# Changing a minibinder for a DUF4286 family protein, one trial at a time

The target is a DUF4286 family protein from Gammaproteobacteria, and the sequence shown may be only one domain of it. The binder is a minibinder of 72 residues. Every structure and every binding outcome here is a computed prediction; none has been measured.

Target sequence: MVVMSNPVEGREAEYNDWYQNVHLAEVVALPGFRSAQRFRLARSLTERETWPYAAIYEIETEDIDAVLQQLRDAAGSGGLTMSESLATSRAYATIYEEHGSAVTK

Starting binder sequence: NSVNVYMKMYKDENGELKLKLKTNSKEPDILEDLKEMREIFEENKKKHPDKSDESKKKIRNKLDDKLILMSI

This is the structural model for those sequences.
Amino acid sequence: MVVMSNPVEGREAEYNDWYQNVHLAEVVALPGFRSAQRFRLARSLTERETWPYAAIYEIETEDIDAVLQQLRDAAGSGGLTMSESLATSRAYATIYEEHGSAVTK
Amino acid sequence: NSVNVYMKMYKDENGELKLKLKTNSKEPDILEDLKEMREIFEENKKKHPDKSDESKKKIRNKLDDKLILMSI
């Protein structure tokens, strides 16, 4: 799962603390999630929309709809700690499936 | 720091589907998100006019998808 998001202007430190120390662990604790890592924008190679932060979650499942339902249930029951430091209007979240083998050196 | 959004979708005494939606936040983006959630509820209620558990689940999934985007 690929998530790209923005902090609220002036609340970047609060957003980064919440994301790293609360949010990643709550999502990774859900069934089907194996790990997560955060990334900061280093360079843009496009004139299209960019996000200053990304998170990549590794999912291992035989039923992706069940994993999505776990996310829905957690969000709908207050099981995910929300932060006012997250700018919600421009958030991007997408789940991809593997399509071919990994290529390594 | 934390935002609480309370959502309850329920049937009233007449079997009509209702949405209770509250937040402790005063942030404009979150208040706009709640307004959007009310619009999603009413629009999808019109698309699924029956009172079946399947239609209720479809409406709930749309609302939960929006809550994911507000949380993630």

The starting design meets the target mainly through three stretches. Its first residues run beside the target's Met82 to Glu84, where the binder's Val3 pairs backbone to backbone with Met82. A middle stretch, from Ser25 to Asp33, faces the target's Glu84 and Thr88, with Glu27 also forming a salt bridge to Arg11. The second helix and the chain's end cover the most ground: Arg60, Asn61, Asp64, Asp65, Leu67 and Ile68 lie along the target's Leu71 to Gly76, while Ser71 and Ile72 reach His23, Tyr19, Met1 and Val3.

Each trial makes one or two changes to the working design, which is the best found so far. A change is carried forward only if the predicted affinity increases.

## Ile68Val

Ile68 sits on the binder's second helix, packed against the target's Leu71 and Arg72. Valine is also branched and greasy, but one carbon smaller. Does the helix tolerate the trim?

Predicted affinity decreases, so Ile68 stays. Val68 still reaches Leu71 and Arg72 and even adds Ala75, but contacts made by the binder's Ile30 and Ile72, to Glu84 and Met1, drop away. The likely reason is that the smaller side chain fills this greasy patch less well.

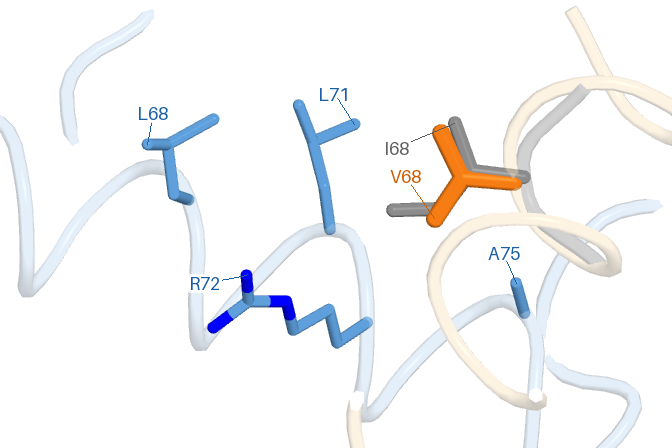
Close-up of Ile68Val, with the old side chain in gray, the new one in orange and target residues including Leu71, Arg72 and Ala75 in blue. Each close-up shows one of several predicted models, with close polar atoms joined by dashes; the discussion ignores those that don't recur across predictions.

## Glu27Ser/Asp29His

Glu27, in the loop before the first helix, has a mixed position: it forms a salt bridge with the target's Arg11 but also lies against Glu84, which carries the same charge. Asp29, at the start of the helix, only brushes Thr88 and Ser89. What happens when both acids go?

Predicted affinity is essentially unchanged, and neither change is kept. Ser27 still rests against Glu84, and His29 hydrogen-bonds to the backbone of Glu84 and Leu86. Perhaps these new contacts, with relief from the like charge, offset the lost salt bridge; the pair cannot be separated here.

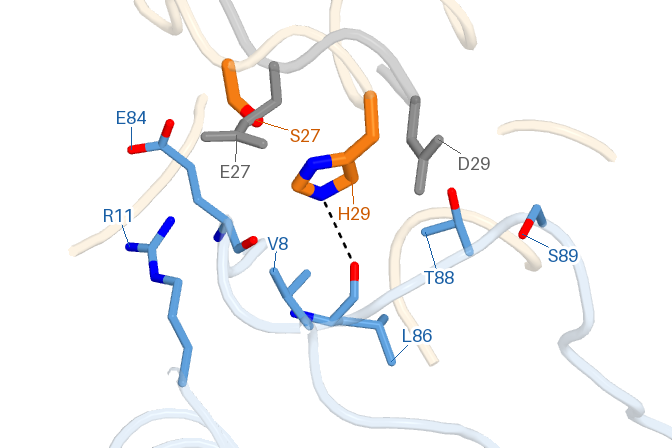
Close-up of Glu27Ser/Asp29His, with target residues including Arg11, Glu84 and Leu86.

## Lys57Tyr

Lys57 lies early in the second helix and makes only slight contact with the target's Gln69. Tyrosine brings an aromatic ring and a hydroxyl in place of a positive charge. Is that a better neighbor for Gln69?

The result is a predicted loss, and Lys57 remains. Tyr57 does hydrogen-bond to Gln69, yet at the far end of the helix Ile72 gives up its packing on Met1 and its backbone hydrogen bond to His23. One new polar contact probably does not repay what is lost at the chain's end.

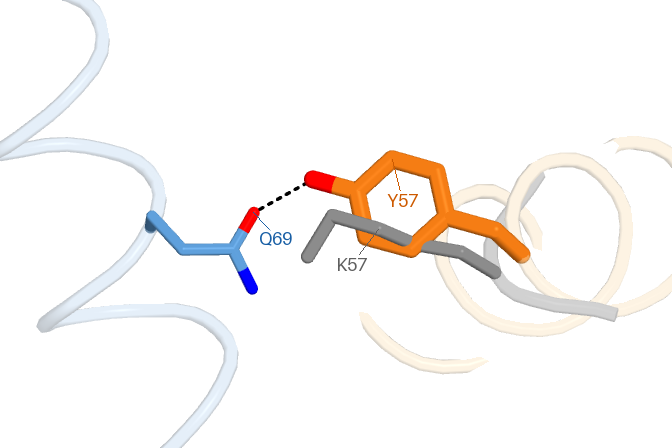
Close-up of Lys57Tyr beside the target's Gln69.

## Leu69Tyr

Leu69, near the end of the second helix, lightly touches the target's Thr88, Ala91 and Ala93. Can a larger side chain with a polar tip make more of this spot?

It makes more contact, but predicted affinity holds about level, so leucine stays. Tyr69 packs against Ala91 and hydrogen-bonds to its backbone, while Ile30 loses its contact with Glu84. The gain and the loss may simply cancel.

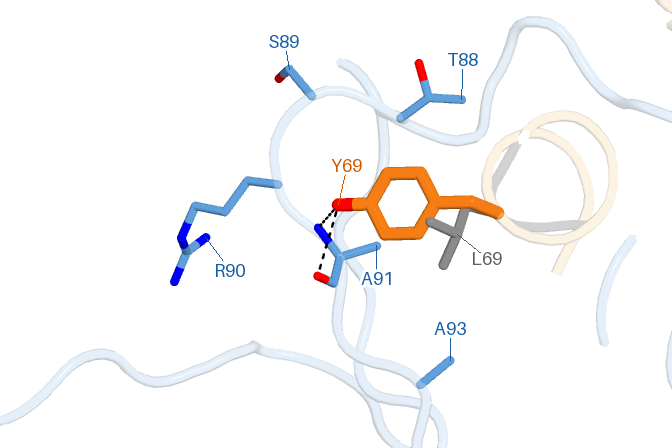
Close-up of Leu69Tyr, with target residues including Thr88, Ala91 and Ala93.

## Ser2Tyr/Val3Tyr

Two neighbors in the binder's opening loop change together. Ser2 barely meets the target's Thr81 and Met82. Val3 pairs with Met82 through the backbone and packs against Met82, Ser83 and Glu84. Do two aromatic rings suit this edge?

Predicted affinity increases, and both tyrosines join the working design. Tyr2 now packs against Trp18, Val22 and Thr81, and Tyr3 keeps all of Val3's contacts. Nearby, Asn1 gains a backbone hydrogen bond to Glu14, and Asn4 reaches Gly78. Broad aromatic surface probably suits the area around Trp18, though the trial does not show how much each tyrosine contributes.

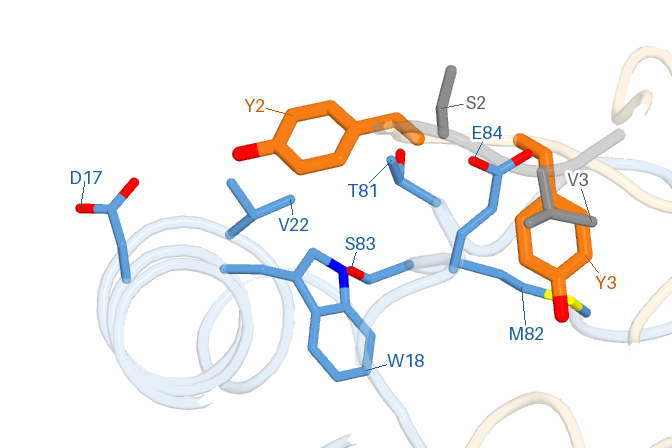
Close-up of Ser2Tyr/Val3Tyr, with target residues including Trp18, Val22, Thr81 and Met82.

## Asn61Asp

In the working design, Asn61 on the second helix comes only marginally close to the target's Arg72. Aspartate has nearly the same size and shape but carries a negative charge. The binder already places Asp64 and Asp65 nearby. Is another acid useful, or one too many?

There is a predicted gain, and Asp61 is carried forward. It packs against Arg72 and forms a salt bridge with it. With shape almost constant, the added charge opposite a positive arginine is the natural explanation.

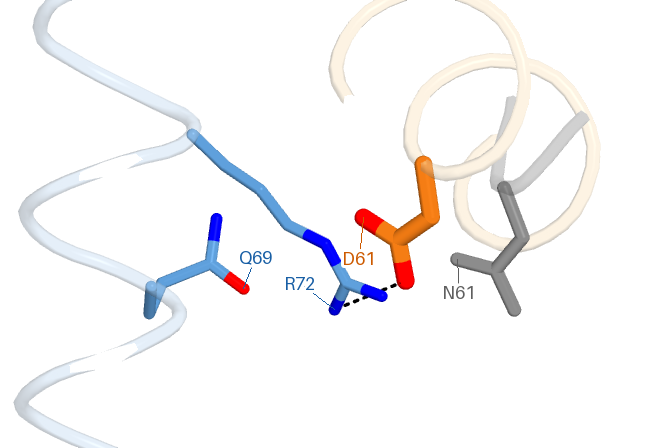
Close-up of Asn61Asp, with the target's Gln69 and Arg72.

## Tyr2Phe

Tyr2 in the working design packs against the target's Trp18 and Thr81. Phenylalanine keeps the ring and removes only the hydroxyl. How much can one small polar group matter?

A great deal, by this prediction: affinity falls sharply, and Tyr2 stays. Phe2 loses both Trp18 and Thr81 and packs against Met82 instead. The hydroxyl may help the ring settle at a partly polar edge, but no hydrogen bond from it is seen, so the size of the drop is not fully explained.

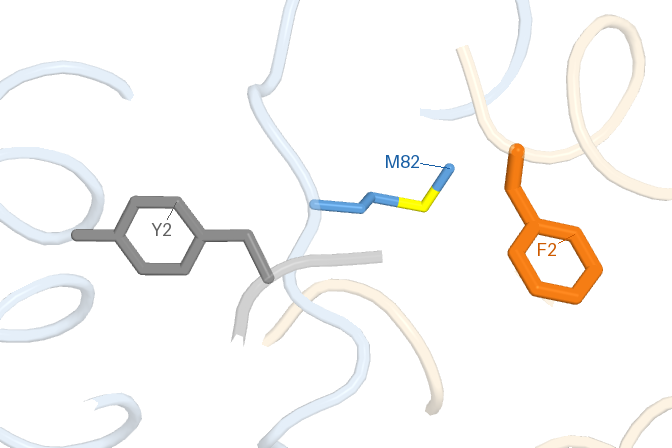
Close-up of Tyr2Phe near the target's Met82, with the old binder laid onto the new pose.

## Val5Leu

Val5 lies on the binder's first strand, with its side chain against the target's Met82. Leucine is longer and equally greasy. Would extra reach help against a methionine?

Predicted affinity decreases, and valine is retained. Leu5 still packs against Met82, and its backbone even pairs with Gly78. Meanwhile, Asp61 and Asp65 both lose their salt bridges with Arg72. The bulkier side chain may shift the binder slightly, trading strong charged contacts for weaker ones.

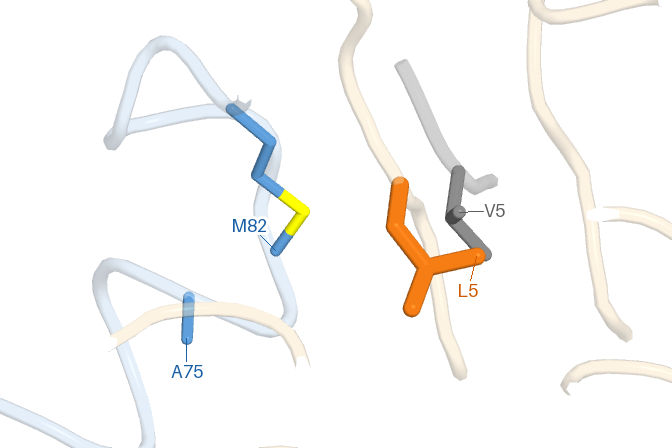
Close-up of Val5Leu, with the target's Ala75 and Met82.

## Ser71Val

Ser71, next to last in the chain, hydrogen-bonds to the target's His23 through its own backbone, and its small side chain lies against Leu80 and Met82. Those neighbors are greasy. Should residue 71 be greasy too?

The answer is a predicted loss, so serine stays. Val71 keeps the backbone hydrogen bond and adds Ala75 to its packing, but Val5 loses Met82, and the salt bridges from Asp61 and Asp65 to Arg72 disappear. A bulkier side chain is probably hard to fit here without disturbing contacts elsewhere.

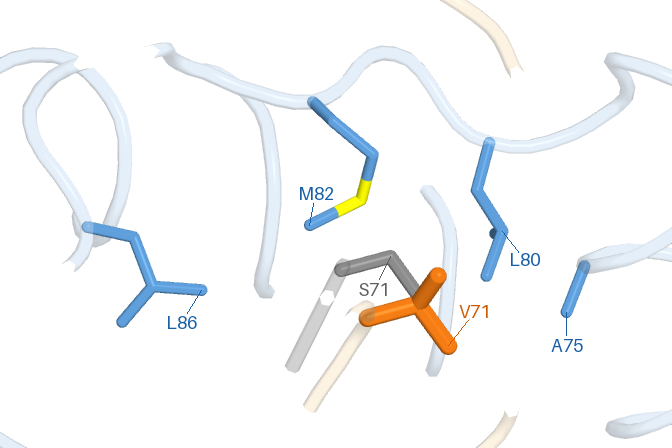
Close-up of Ser71Val, with target residues including Ala75, Leu80 and Met82.

## Ser71Trp/Ile72Tyr

The last two residues now change together. Ser71 has the contacts just described; Ile72 packs against the target's Met1, Val3 and His23 and hydrogen-bonds to Tyr19 through its backbone. Can the chain's end carry two large rings?

Predicted affinity drops steeply, and the working design is untouched. The model of this variant is too uncertain for its contacts to be read. Crowding by the large side chains is a reasonable guess, but which of the two does more harm is unknown.

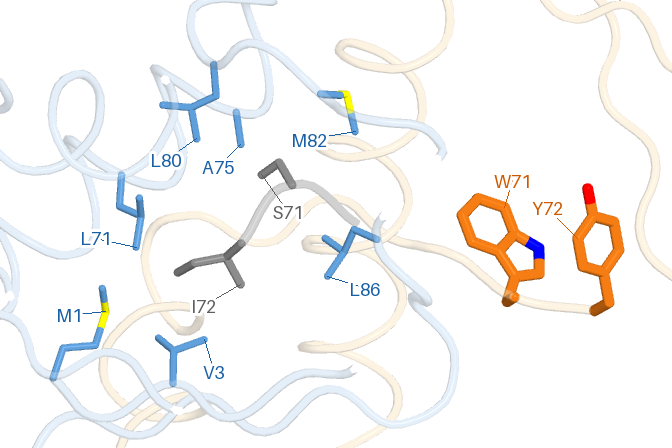
Close-up of Ser71Trp/Ile72Tyr, with the variant laid onto the earlier design's pose and target residues including Met1, Val3, Leu80 and Met82.

## Lys57Leu/Asp64Glu

In the working design, Lys57 hydrogen-bonds to the target's Gln69, though it also sits near the like-charged Arg72. Asp64 packs against Arg72 and lies close to the like-charged Asp73. One change removes a charge; the other keeps the charge on a longer side chain. Does the pair improve the helix?

It does not: predicted affinity decreases, and both originals stay. Leu57 makes no lasting contact with the target, while Glu64 takes up a hydrogen bond to Gln69 and remains near both Arg72 and Asp73. Losing a polar partner for Gln69 at residue 57 may matter, but the two effects are not isolated.

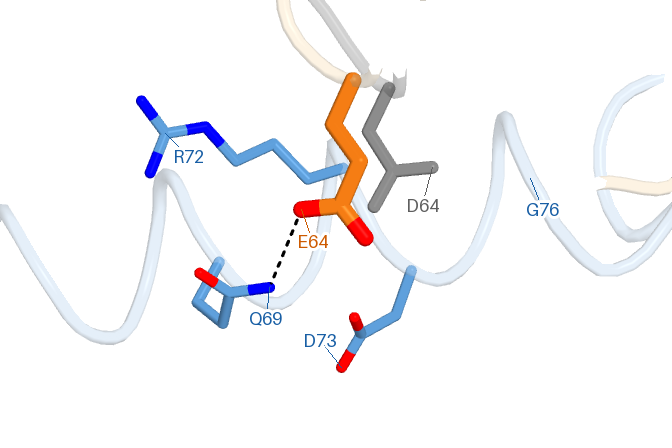
Close-up of the Asp64Glu change, with target residues including Gln69, Arg72 and Asp73.

## Glu27Asn

Glu27 returns in a changed setting. In the working design it no longer shows a salt bridge with the target's Arg11, yet it still packs against Glu84, acid beside acid. Asparagine is similar in size and uncharged. Is the charge worth keeping?

Predicted affinity increases without it, and Asn27 enters the working design. Asn27 touches Glu84 only lightly, so the gain does not come from new contact. Relief from repulsion between two negative charges is the likelier cause.

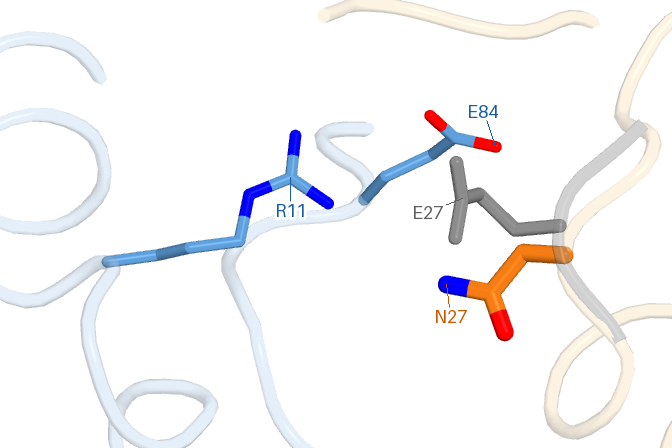
Close-up of Glu27Asn, with the target's Arg11 and Glu84.

## Asn27His

Asn27 now makes only faint contact with the target's Glu84. Histidine is larger and can sometimes carry a positive charge. Does it make a better partner for an acid?

The prediction shows no real difference, and asparagine stays. His27 packs against Glu84, but no salt bridge or hydrogen bond appears. The extra contact seems to add little once the like charge is gone.

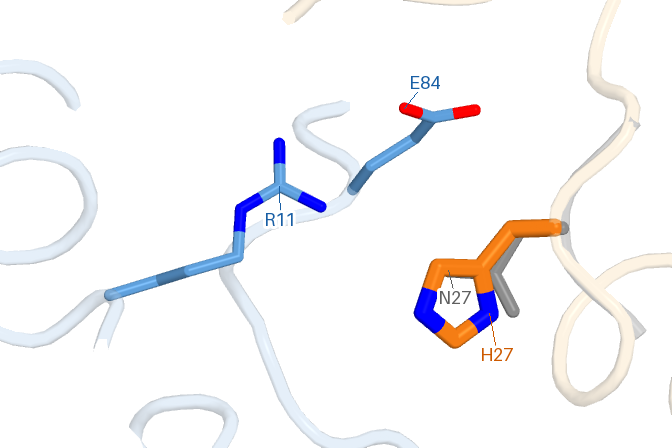
Close-up of Asn27His, with the target's Arg11 and Glu84.

## Asn4Lys/Asp64Leu

Asn4, in the opening loop, has no lasting contact with the target at this stage. Asp64 packs against Arg72 with Asp73 close by. Lysine would add length and charge at one site, and leucine would remove charge at the other. Where does the balance fall?

Predicted affinity stays roughly where it was, and neither change is adopted. Lys4 packs against Gly78 and Thr81 and hydrogen-bonds to the backbone of Gly78; Leu64 still packs against Arg72. Against this, Arg60 loses its hydrogen bond to the backbone of Gly76, and Ser71 loses Leu80. New and lost contacts may offset each other.

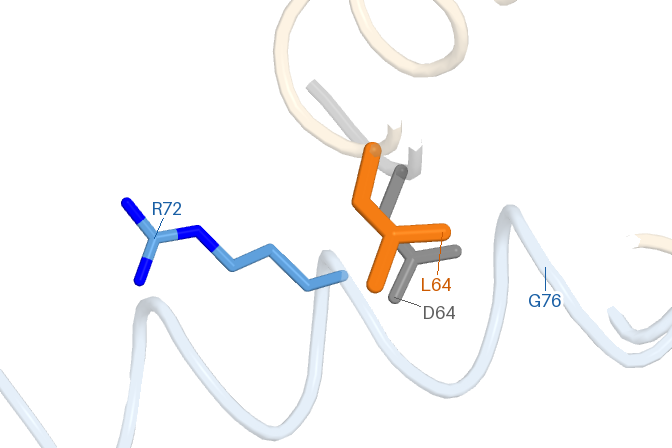
Close-up of the Asp64Leu change, with the target's Arg72 and Gly76.

## Asn4Lys/Val5Leu

Here Asn4, still without a lasting partner, changes alongside Val5, which packs against the target's Met82. Can a lysine at residue 4 make leucine acceptable at residue 5?

There is a large predicted loss, and the working design keeps Asn4 and Val5. Lys4 again reaches Gly78, and Leu5 pairs with Gly78 through its backbone, but the packing on Met82 is gone, as is Arg60's hydrogen bond to Gly76. Leucine probably fits this strand poorly, as it does alone; why the pair falls so far is not clear from the contacts.

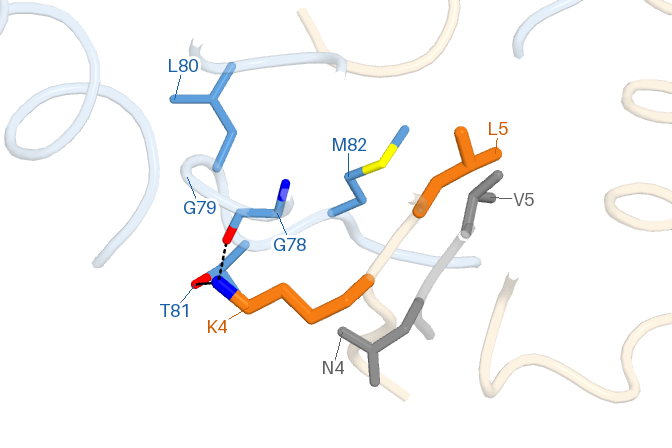
Close-up of Asn4Lys/Val5Leu, with target residues including Gly78, Thr81 and Met82.

## Lys26Glu

Lys26, in the loop before the first helix, skims the target's Glu84. Glutamate reverses its charge, placing acid near acid. How sensitive is this spot?

Hardly at all: predicted affinity is about the same, and lysine stays. Glu26 touches Glu84 as faintly as Lys26 does. The side chain is probably too loosely engaged for its charge to count for much.

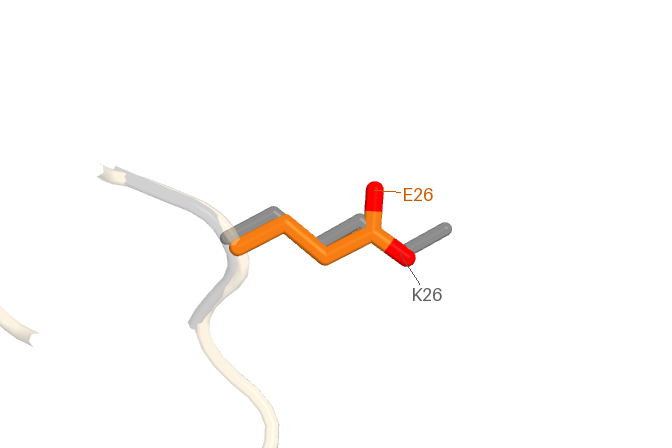
Close-up of Lys26Glu, where no target residue is close enough to be drawn.

## Tyr3Arg

Tyr3 pairs with the target's Met82 through the backbone and packs against Met82, Ser83 and Glu84. Arginine offers a positive charge to Glu84 but gives up the aromatic ring. Which matters more?

Predicted affinity decreases, and Tyr3 remains. Arg3 does form a salt bridge with Glu84 and hydrogen-bonds to the backbone of Ser83 and Leu86, and the backbone pairing survives. However, Arg60 loses its hydrogen bond to Gly76, and Met70 loses Thr88. The new polar contacts probably do not make up for the lost ring and these distant losses.

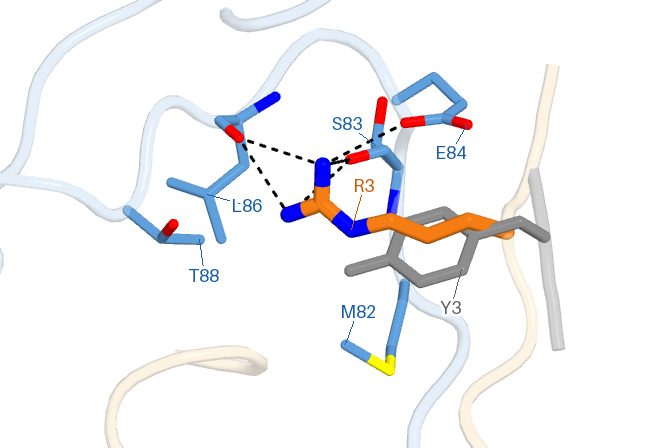
Close-up of Tyr3Arg, with target residues including Met82, Ser83, Glu84 and Leu86.

## The best design and what this target wants

The best design is the working design as it now stands, with Tyr2, Tyr3, Asn27 and Asp61. Compared with the start, its predicted affinity is far higher, and its modelled interface is confident.

Final binder sequence: NYYNVYMKMYKDENGELKLKLKTNSKNPDILEDLKEMREIFEENKKKHPDKSDESKKKIRDKLDDKLILMSI

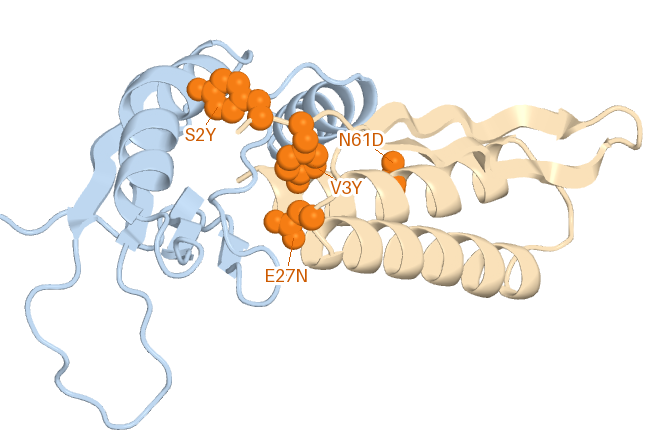
The whole final complex, with the target in pale blue, the binder in pale orange and the side chains that differ from the start as orange spheres.

The predictions favor a binder that treats this target as three neighboring surfaces. Around the target's Trp18 and Thr81 to Glu84, they favor tyrosines at binder residues 2 and 3. The hydroxyl at residue 2 appears important, and arginine at residue 3 is a poor trade even with a salt bridge. Valine suits residue 5 better than leucine.

Along the second helix, the target's Arg72 favors acids. Asp61 has the clearest support, because that change is tested alone; Asp65 also forms a salt bridge there. Isoleucine is preferred to valine at residue 68, and lysine to tyrosine at residue 57. Residue 64 is less certain, since it changes only alongside others. At the chain's end, a small serine at residue 71 is favored over valine, and large rings across residues 71 and 72 are best avoided.

Near the target's Glu84, an uncharged asparagine at residue 27 is favored over glutamate, while histidine does about as well. Residue 26 seems to matter little.

Two broader lessons follow. Charge helps most where it meets its opposite directly, as at Arg72. And a new contact is not a gain in itself: several changes here add one while predicted affinity stalls or falls, often as contacts elsewhere are lost.